# Mutational analysis of a nanobody designed against bacteriohemerythrin

The target was bacteriohemerythrin from Niveibacterium.

Target sequence: MKHIDWDDAFSIGVRVIDDQHRTLFTLRNDLADCCRAPEAIHSERFHDILSEMFEYSRTHFATEEAYMRSIGYPELDRHVEEHAGFIESVADLSVAIMAGRATPEAVLAFLSDWLLAHILKSDRRICDPMREPAVALDCG

Starting nanobody, numbered sequentially along the chain: DVQLVESGGGLVQPGGSLRLSCAASESGIRFYRNAWYRQGPGEQRELVAVIRALGITEYADSVKGRFTISRDNAKNMVYLLMSNLRPEDTAVYYCNRGKLDPWGQGTQVTVSS

Co-folded model of the target and the binder:
């Protein structure tokens, strides 16, 4: 599978969050490299990177949720549900791979689609016009 | 926020079939758990079927082999195909994604003897 290069369109205008999104894309690209290599151990490496992505996502979501609380973001509860749903889905996917009910390629496609949809739609709404004059958290 | 609207219920004879539909107001239904619940007269609401990421499904024992949950990601729809219906399947059926989502009005299924 191809890498997803950072695009300025992915930016939501909050530096700490954008940096964390870049890290998530890096981890996603590391998973994609595993899917290209038919090495005997790629499934073990895939699980290690997926575990790291799971751990980092929890850290990232905590940062993003704290930011949303600090600005009084009106859709906070729905956004938190998207994060919780992702965490649940990744746990389910890990179990499914181990049980032979899913392929690493299918898991990578799911993760890629989720990251793009969440960042471009849900995260982009955080920096809505209500924040128009306030850029203080760009310094993150 | 996200609204889930149930439809497709009705009166059916024992042994009959119905397909229930659940329309979501927002895209992205494929990323999350979607479930059907039912509540019979004087009963607690109970989980009937679940569809998760990558289409992984689970069913209550009482409906295994008779009910099928499915999802159309392009139409943002979740379905419950109910076959070989029994009088004990009579209930209001609800779709829901999680604990924070409000319950809809549901759709009534009545299996007459």
């Amino acid at each position: 599978m191809k890498h997803i290069d950072w695009d300025d369109a992915f930016s939501i205008g909050v530096r700490v969050i954008d940096d964390q999104h870049r890290t998530l894309f890096t981890l996603r690209n590391d998973l994609a490299d595993c899917c290209r290599a038919p090495e005997a151990i790629h499934s073990e490496r895939f699980h290690d990177i997926l575990s790291e992505m799971f751990e980092y996502s929890r850290t990232h979501f905590a940062t993003e949720e704290a930011y949303m609380r600090s600005i009084g973001y009106p859709e906070l509860d729905r956004h938190v549900e998207e994060h919780a749903g992702f965490i649940e889905s990744v746990a389910d996917l890990s179990v499914a791979i181990m049980a032979g009910r899913a392929t690493p390629e299918a898991v990578l496609a799911f993760l890629s689609d989720w990251l793009l949809a969440h960042i471009l739609k849900s995260d982009r709404r955080i920096c809505d016009p209500m924040r128009e004059p306030a850029v203080a958290l760009d310094c993150g | 926020d996200v609204q889930l609207v149930e439809s497709g219920g009705g009166l059916v004879q024992p042994g009959g079939s119905l397909r229930l539909s659940c329309a979501a107001s927002e895209s992205g239904i494929r990323f999350y758990r979607n479930a059907w619940y039912r509540q019979g007269p004087g009963e607690q609401r109970e989980l009937v079927a679940v569809i998760r990421a990558l289409g992984i499904t689970e069913y209550a024992d009482s409906v295994k082999g008779r009910f099928t949950i499915s999802r159309d990601n392009a139409k943002n729809m979740v379905y419950l195909l109910m076959s070989n219906l029994r009088p004990e399947d009579t209930a209001v059926y609800y779709c829901n994604r999680g604990k924070l989502d409000p319950w809809g009005q549901g759709t009534q299924v009545t299996v007459s003897s």

All structures and binding outcomes described here were predicted computationally, and none was measured.

(1) The first variant, R33A/R52N, had a negative predicted effect relative to the starting design, which remained the template. Binder Arg52 had formed a salt bridge with target Asp92, while binder Arg33 had grazed target Glu88. The variant could not be placed reliably. Removing two positive charges beside acidic residues may have been responsible, but the mutations were not separated.

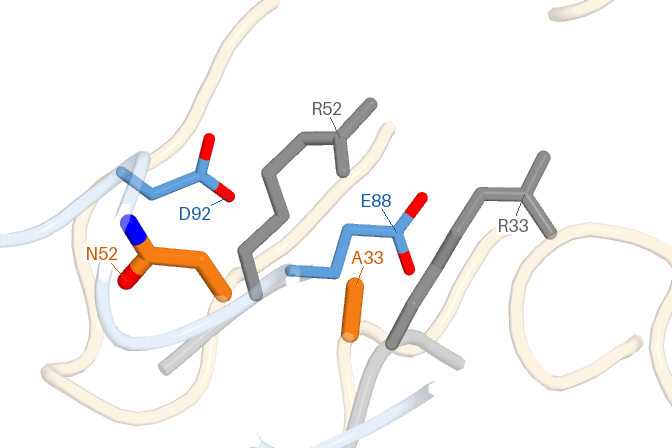
R33A/R52N beside target Glu88 and Asp92, with old side chains in gray, new ones in orange and target residues in blue. These views use one predicted model apiece and draw its polar contacts as dashes; the text counts only contacts that most of the models share.

(2) For K99V, in CDR3, the predicted effect was also negative. Binder Lys99 had made no persistent contact with the target, and the valine variant adopted no dependable pose, so the contacts did not explain the loss.

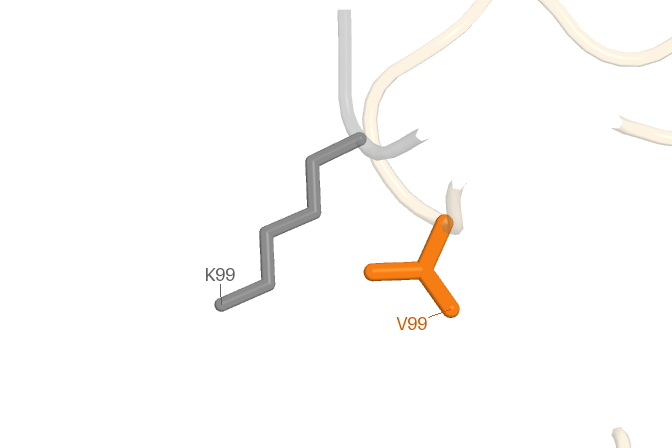
K99V laid onto the template's pose, with no target residue near enough to draw.

(3) F31Y, in CDR1, gave a negative predicted effect. Binder Phe31 had rested against target Phe110, Asp113, Trp114 and Ala117, with a backbone hydrogen bond to target Ser89. With tyrosine the binding geometry became uncertain, perhaps because this largely nonpolar patch accommodated the added hydroxyl poorly.

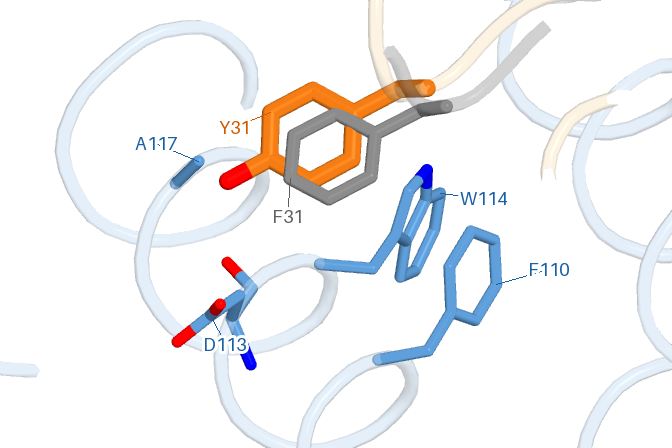
F31Y laid onto the template's pose, beside target Phe110, Asp113, Trp114 and Ala117.

(4) The predicted effect of D101H, in CDR3, was strongly positive. Binder Asp101 had lacked a stable partner, whereas histidine lay against target Glu81 and hydrogen-bonded to it. The gain plausibly reflected both the new bond and the removal of a negative charge near an acidic surface. This variant became the template.

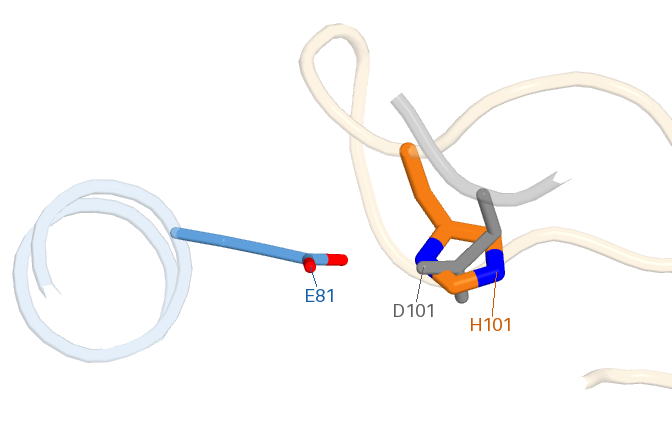
D101H beside target Glu81.

(5) E26D/R52H had a positive predicted effect. In CDR1, the shorter Asp26 reduced a salt bridge with target Arg78 to a marginal contact. In CDR2, His52 stayed against target Asp92 but replaced the salt bridge with a hydrogen bond. Elsewhere, binder Glu58 gained a salt bridge with target Arg101, and binder Ala53 lost contact with target Leu93. Neither mutation could be credited alone, and both were carried forward.

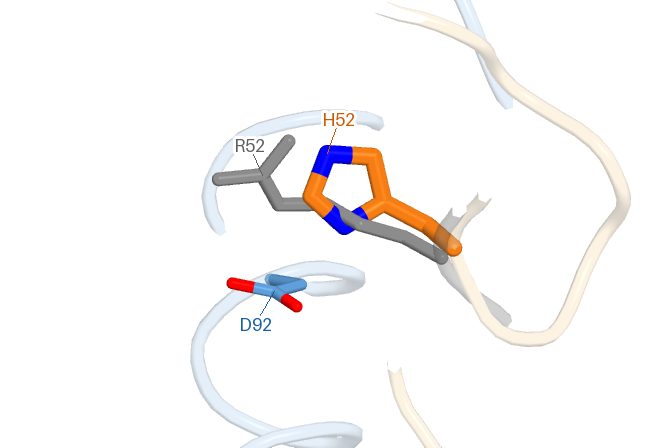
R52H beside target Asp92.

(6) When K99V was repeated on this template, its predicted effect was neutral. Lysine and valine each only brushed target Glu88, suggesting that the side chain contributed little in this background. The mutation was not retained.

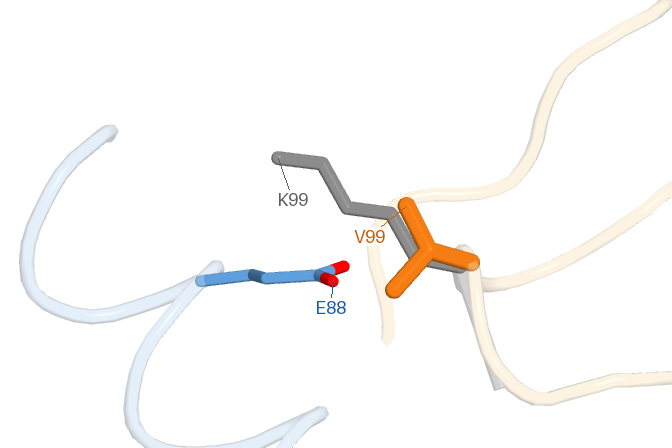
K99V beside target Glu88.

(7) I29L, in CDR1, was likewise neutral in its predicted effect. Neither isomer engaged the target consistently, and the template stayed unchanged.

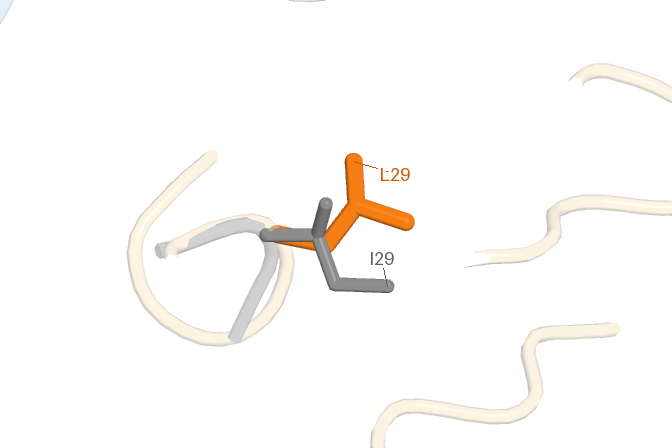
I29L, with no target residue near enough to draw.

(8) With L54V, in CDR2, the predicted effect was negative. Binder Leu54 had reached target Leu93, Ala106 and Val107, whereas valine kept only Leu93. The shorter side chain apparently could not span this hydrophobic patch.

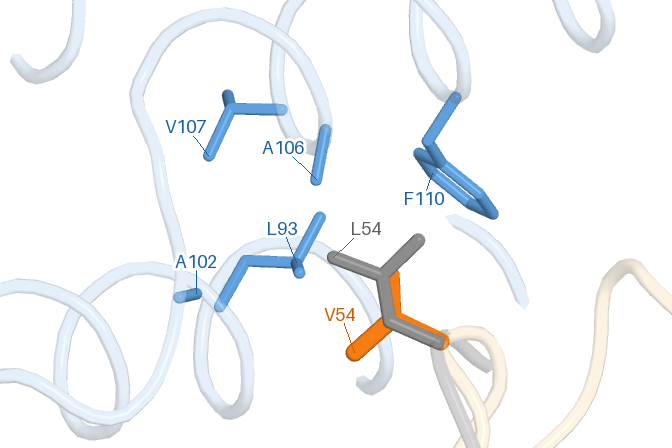
L54V among target Leu93, Ala102, Ala106, Val107 and Phe110.

(9) I56Q, also in CDR2, produced a negative predicted effect. Binder Ile56 had lain against target Arg101. Glutamine instead hydrogen-bonded to that residue's backbone, and the salt bridge from binder Glu58 to the same arginine disappeared. The new bond seemingly did not repay these losses.

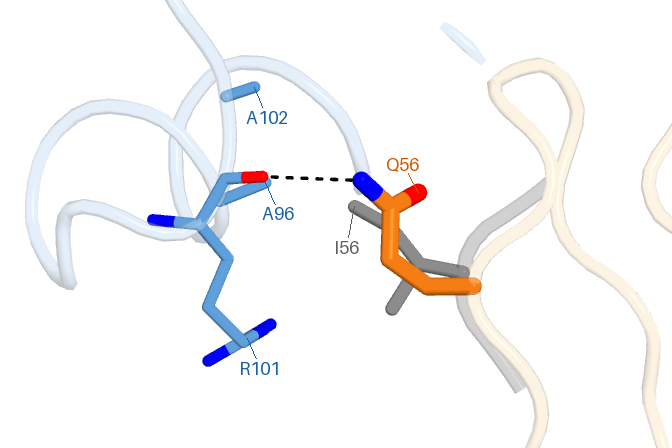
I56Q near target Ala96, Arg101 and Ala102.

(10) The CDR1 mutation R30E had a strongly negative predicted effect. Binder Arg30 had formed a salt bridge with target Asp113, and the variant yielded no reliable complex. Reversing the charge probably turned an attraction into a repulsion between carboxylates.

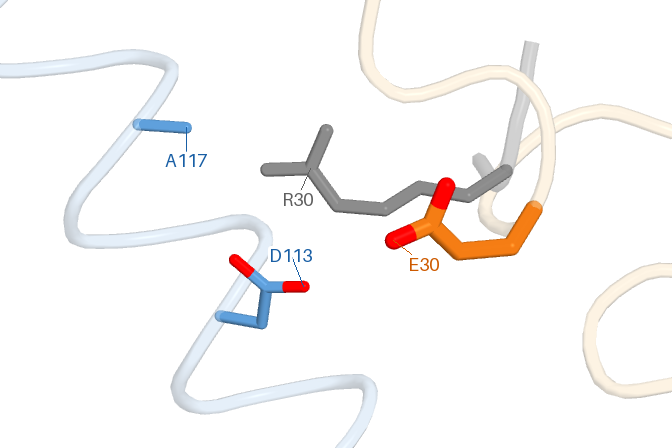
R30E laid onto the template's pose, near target Asp113 and Ala117.

(11) For A53L/L54Y, the predicted effect was strongly negative. Binder Leu53 kept alanine's contact with target Phe110 and added Ser89 and Leu93, but binder Tyr54 met target Ala96 and Ala102 in place of Leu93, Ala106 and Val107. Binder Arg30 gained packing against target Asp113, and binder Lys99 a backbone hydrogen bond to target Glu88, while binder His52 and Leu100 lost their packing against target Asp92 and Val80, respectively. Together, the bulkier residues may have displaced CDR2 from its hydrophobic seat.

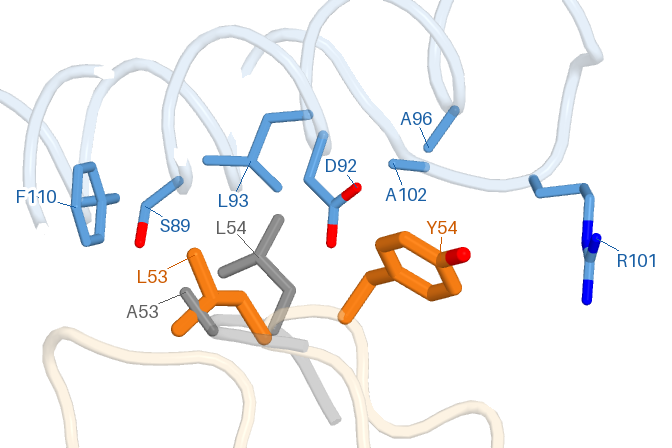
A53L/L54Y among target Ser89, Leu93, Ala96, Ala102 and Phe110.

(12) F31L/R97F also had a strongly negative predicted effect. It removed both the binder's aromatic ring beside target Phe110 and Trp114 and the salt bridge from CDR3 Arg97 to target Glu81. No trustworthy pose emerged, and either loss could have contributed.

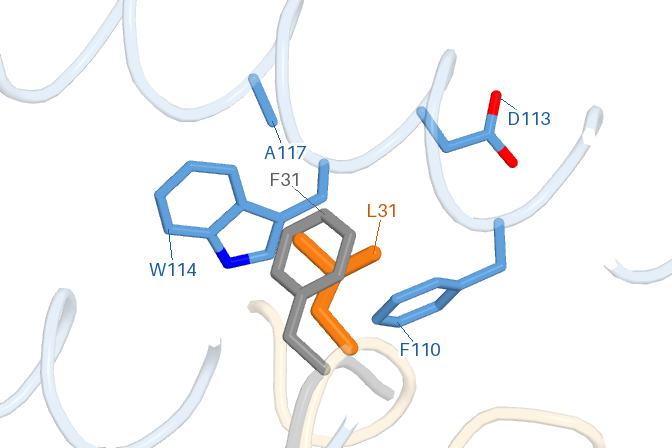
F31L beside target Phe110, Asp113, Trp114 and Ala117.

(13) The predicted effect of R30E/F31K was again strongly negative. The variant, whose placement was uncertain, reversed the charge facing target Asp113 and put a charged chain where binder Phe31 had covered a mostly nonpolar surface. Since R30E alone had been very damaging, the share due to lysine was unknown.

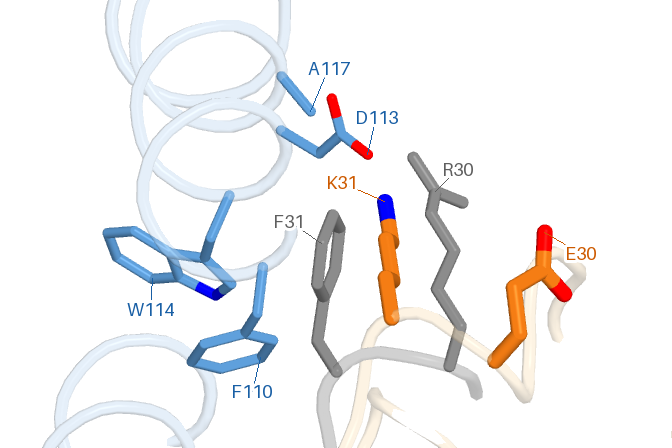
R30E/F31K beside target Phe110, Asp113, Trp114 and Ala117.

(14) L54Y/G98R brought a large negative predicted effect. In the template, Leu54 had contacted target Leu93, Ala106 and Val107, and CDR3 Gly98 had skimmed target Glu88. The variant could not be positioned with confidence. Crowding at either site was plausible, although neither mutation was tested alone.

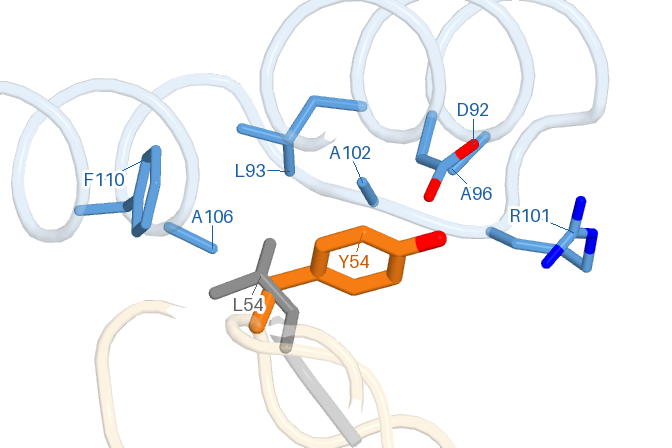
L54Y among target Leu93, Ala96, Ala102, Ala106 and Phe110.

(15) E58L, in CDR2, was negative in its predicted effect. The salt bridge from binder Glu58 to target Arg101 gave way to a glancing leucine contact, suggesting that the carboxylate was useful in this template.

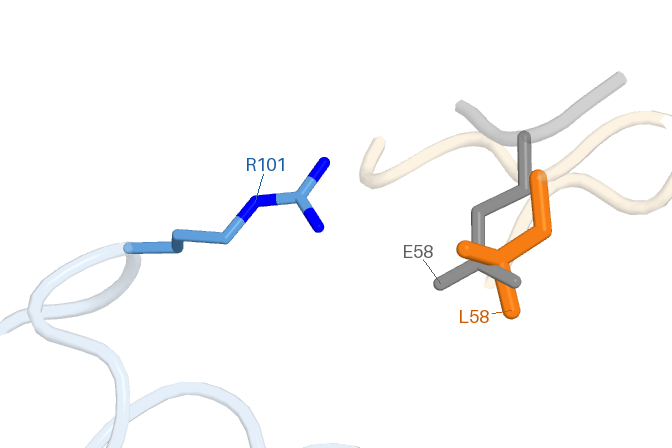
E58L beside target Arg101.

(16) For A53E/I56S, the predicted effect was negative. Binder Glu53 still touched target Phe110 and hydrogen-bonded to Ser89, but brought its charge close to target Asp92. Binder Ser56 lost isoleucine's contact with target Arg101. The binder also lost the Glu58 salt bridge and the packing of His52 and His101, although Leu54 and Lys99 gained contacts with target Phe110 and Glu88, respectively. Charge repulsion and a looser hold on Arg101 may have outweighed the gains.

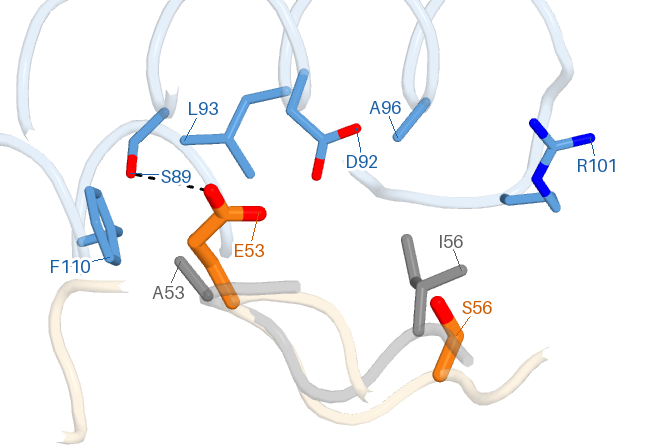
A53E/I56S near target Ser89, Asp92, Arg101 and Phe110.

(17) F31W had no appreciable predicted effect. Tryptophan preserved the contacts with target Phe110, Asp113, Trp114 and Ala117 and the backbone hydrogen bond to Ser89, while binder Lys99 gained a backbone hydrogen bond to target Glu88. The site thus appeared to accept a larger ring, making size an unlikely explanation for the tyrosine result. The template kept Phe31.

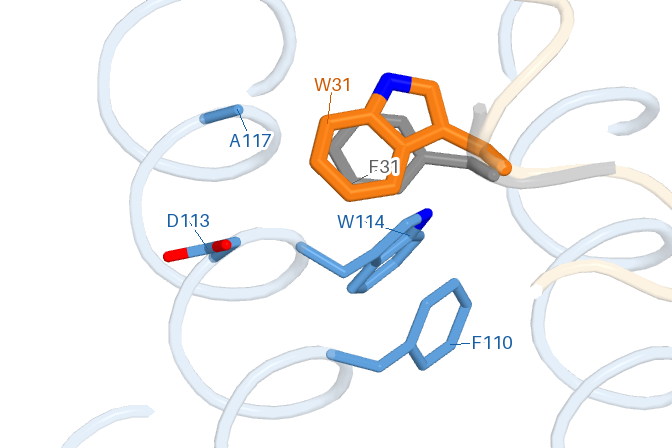
F31W beside target Phe110, Asp113, Trp114 and Ala117.

(18) With H52N, the predicted effect was positive, and the mutation was retained. Asparagine kept the hydrogen bond to target Asp92 without histidine's packing. Binder Arg33 now lay against that aspartate, and binder Lys99 gained a backbone hydrogen bond to target Glu88. The smaller residue may have made room for Arg33, which would also fit the poor result of Asn52 combined with R33A in the first variant.

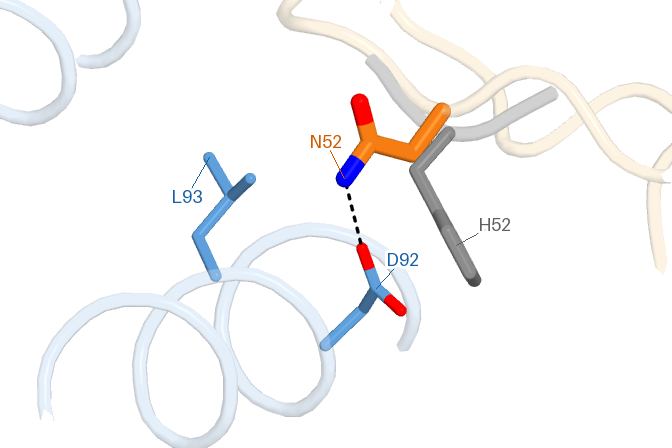
H52N beside target Asp92 and Leu93.

This last variant, E26D/R52N/D101H relative to the starting nanobody, was the best overall. The combined predicted effect was strongly positive, and the interface was modelled with confidence.

Final sequence: DVQLVESGGGLVQPGGSLRLSCAASDSGIRFYRNAWYRQGPGEQRELVAVINALGITEYADSVKGRFTISRDNAKNMVYLLMSNLRPEDTAVYYCNRGKLHPWGQGTQVTVSS

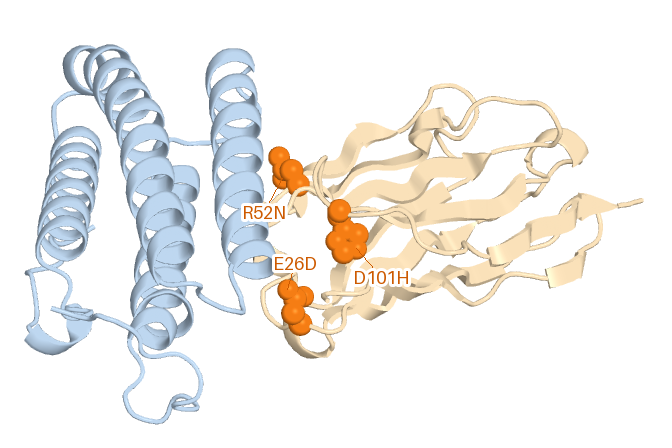
The final complex, with the target in pale blue, the binder in pale orange and the side chains of E26D/R52N/D101H as orange spheres.

Overall, the predictions favored a binder that met the target's acidic residues with positive charges or hydrogen-bond donors. Binder Arg30 paired with target Asp113, binder Arg33 and Asn52 with target Asp92, and binder Arg97 and His101 with target Glu81. Histidine in place of aspartate at position 101 gave the largest single gain, and asparagine was preferred to histidine at 52.

The predictions also favored well-fitted nonpolar side chains: phenylalanine or tryptophan at binder position 31 against target Phe110 and Trp114, leucine at 54 against target Leu93 and Ala106, and isoleucine at 56 against target Arg101. Alanine remained preferable at 53, although its replacements were tested only alongside other mutations. Glutamate outperformed leucine at 58, even though its salt bridge was not among the final contacts. The changes to avoid, by these predictions, were acidic residues facing target carboxylates, tyrosine at 31, a shorter side chain at 54, polar residues at 56, and enlargement of 53 and 54 together.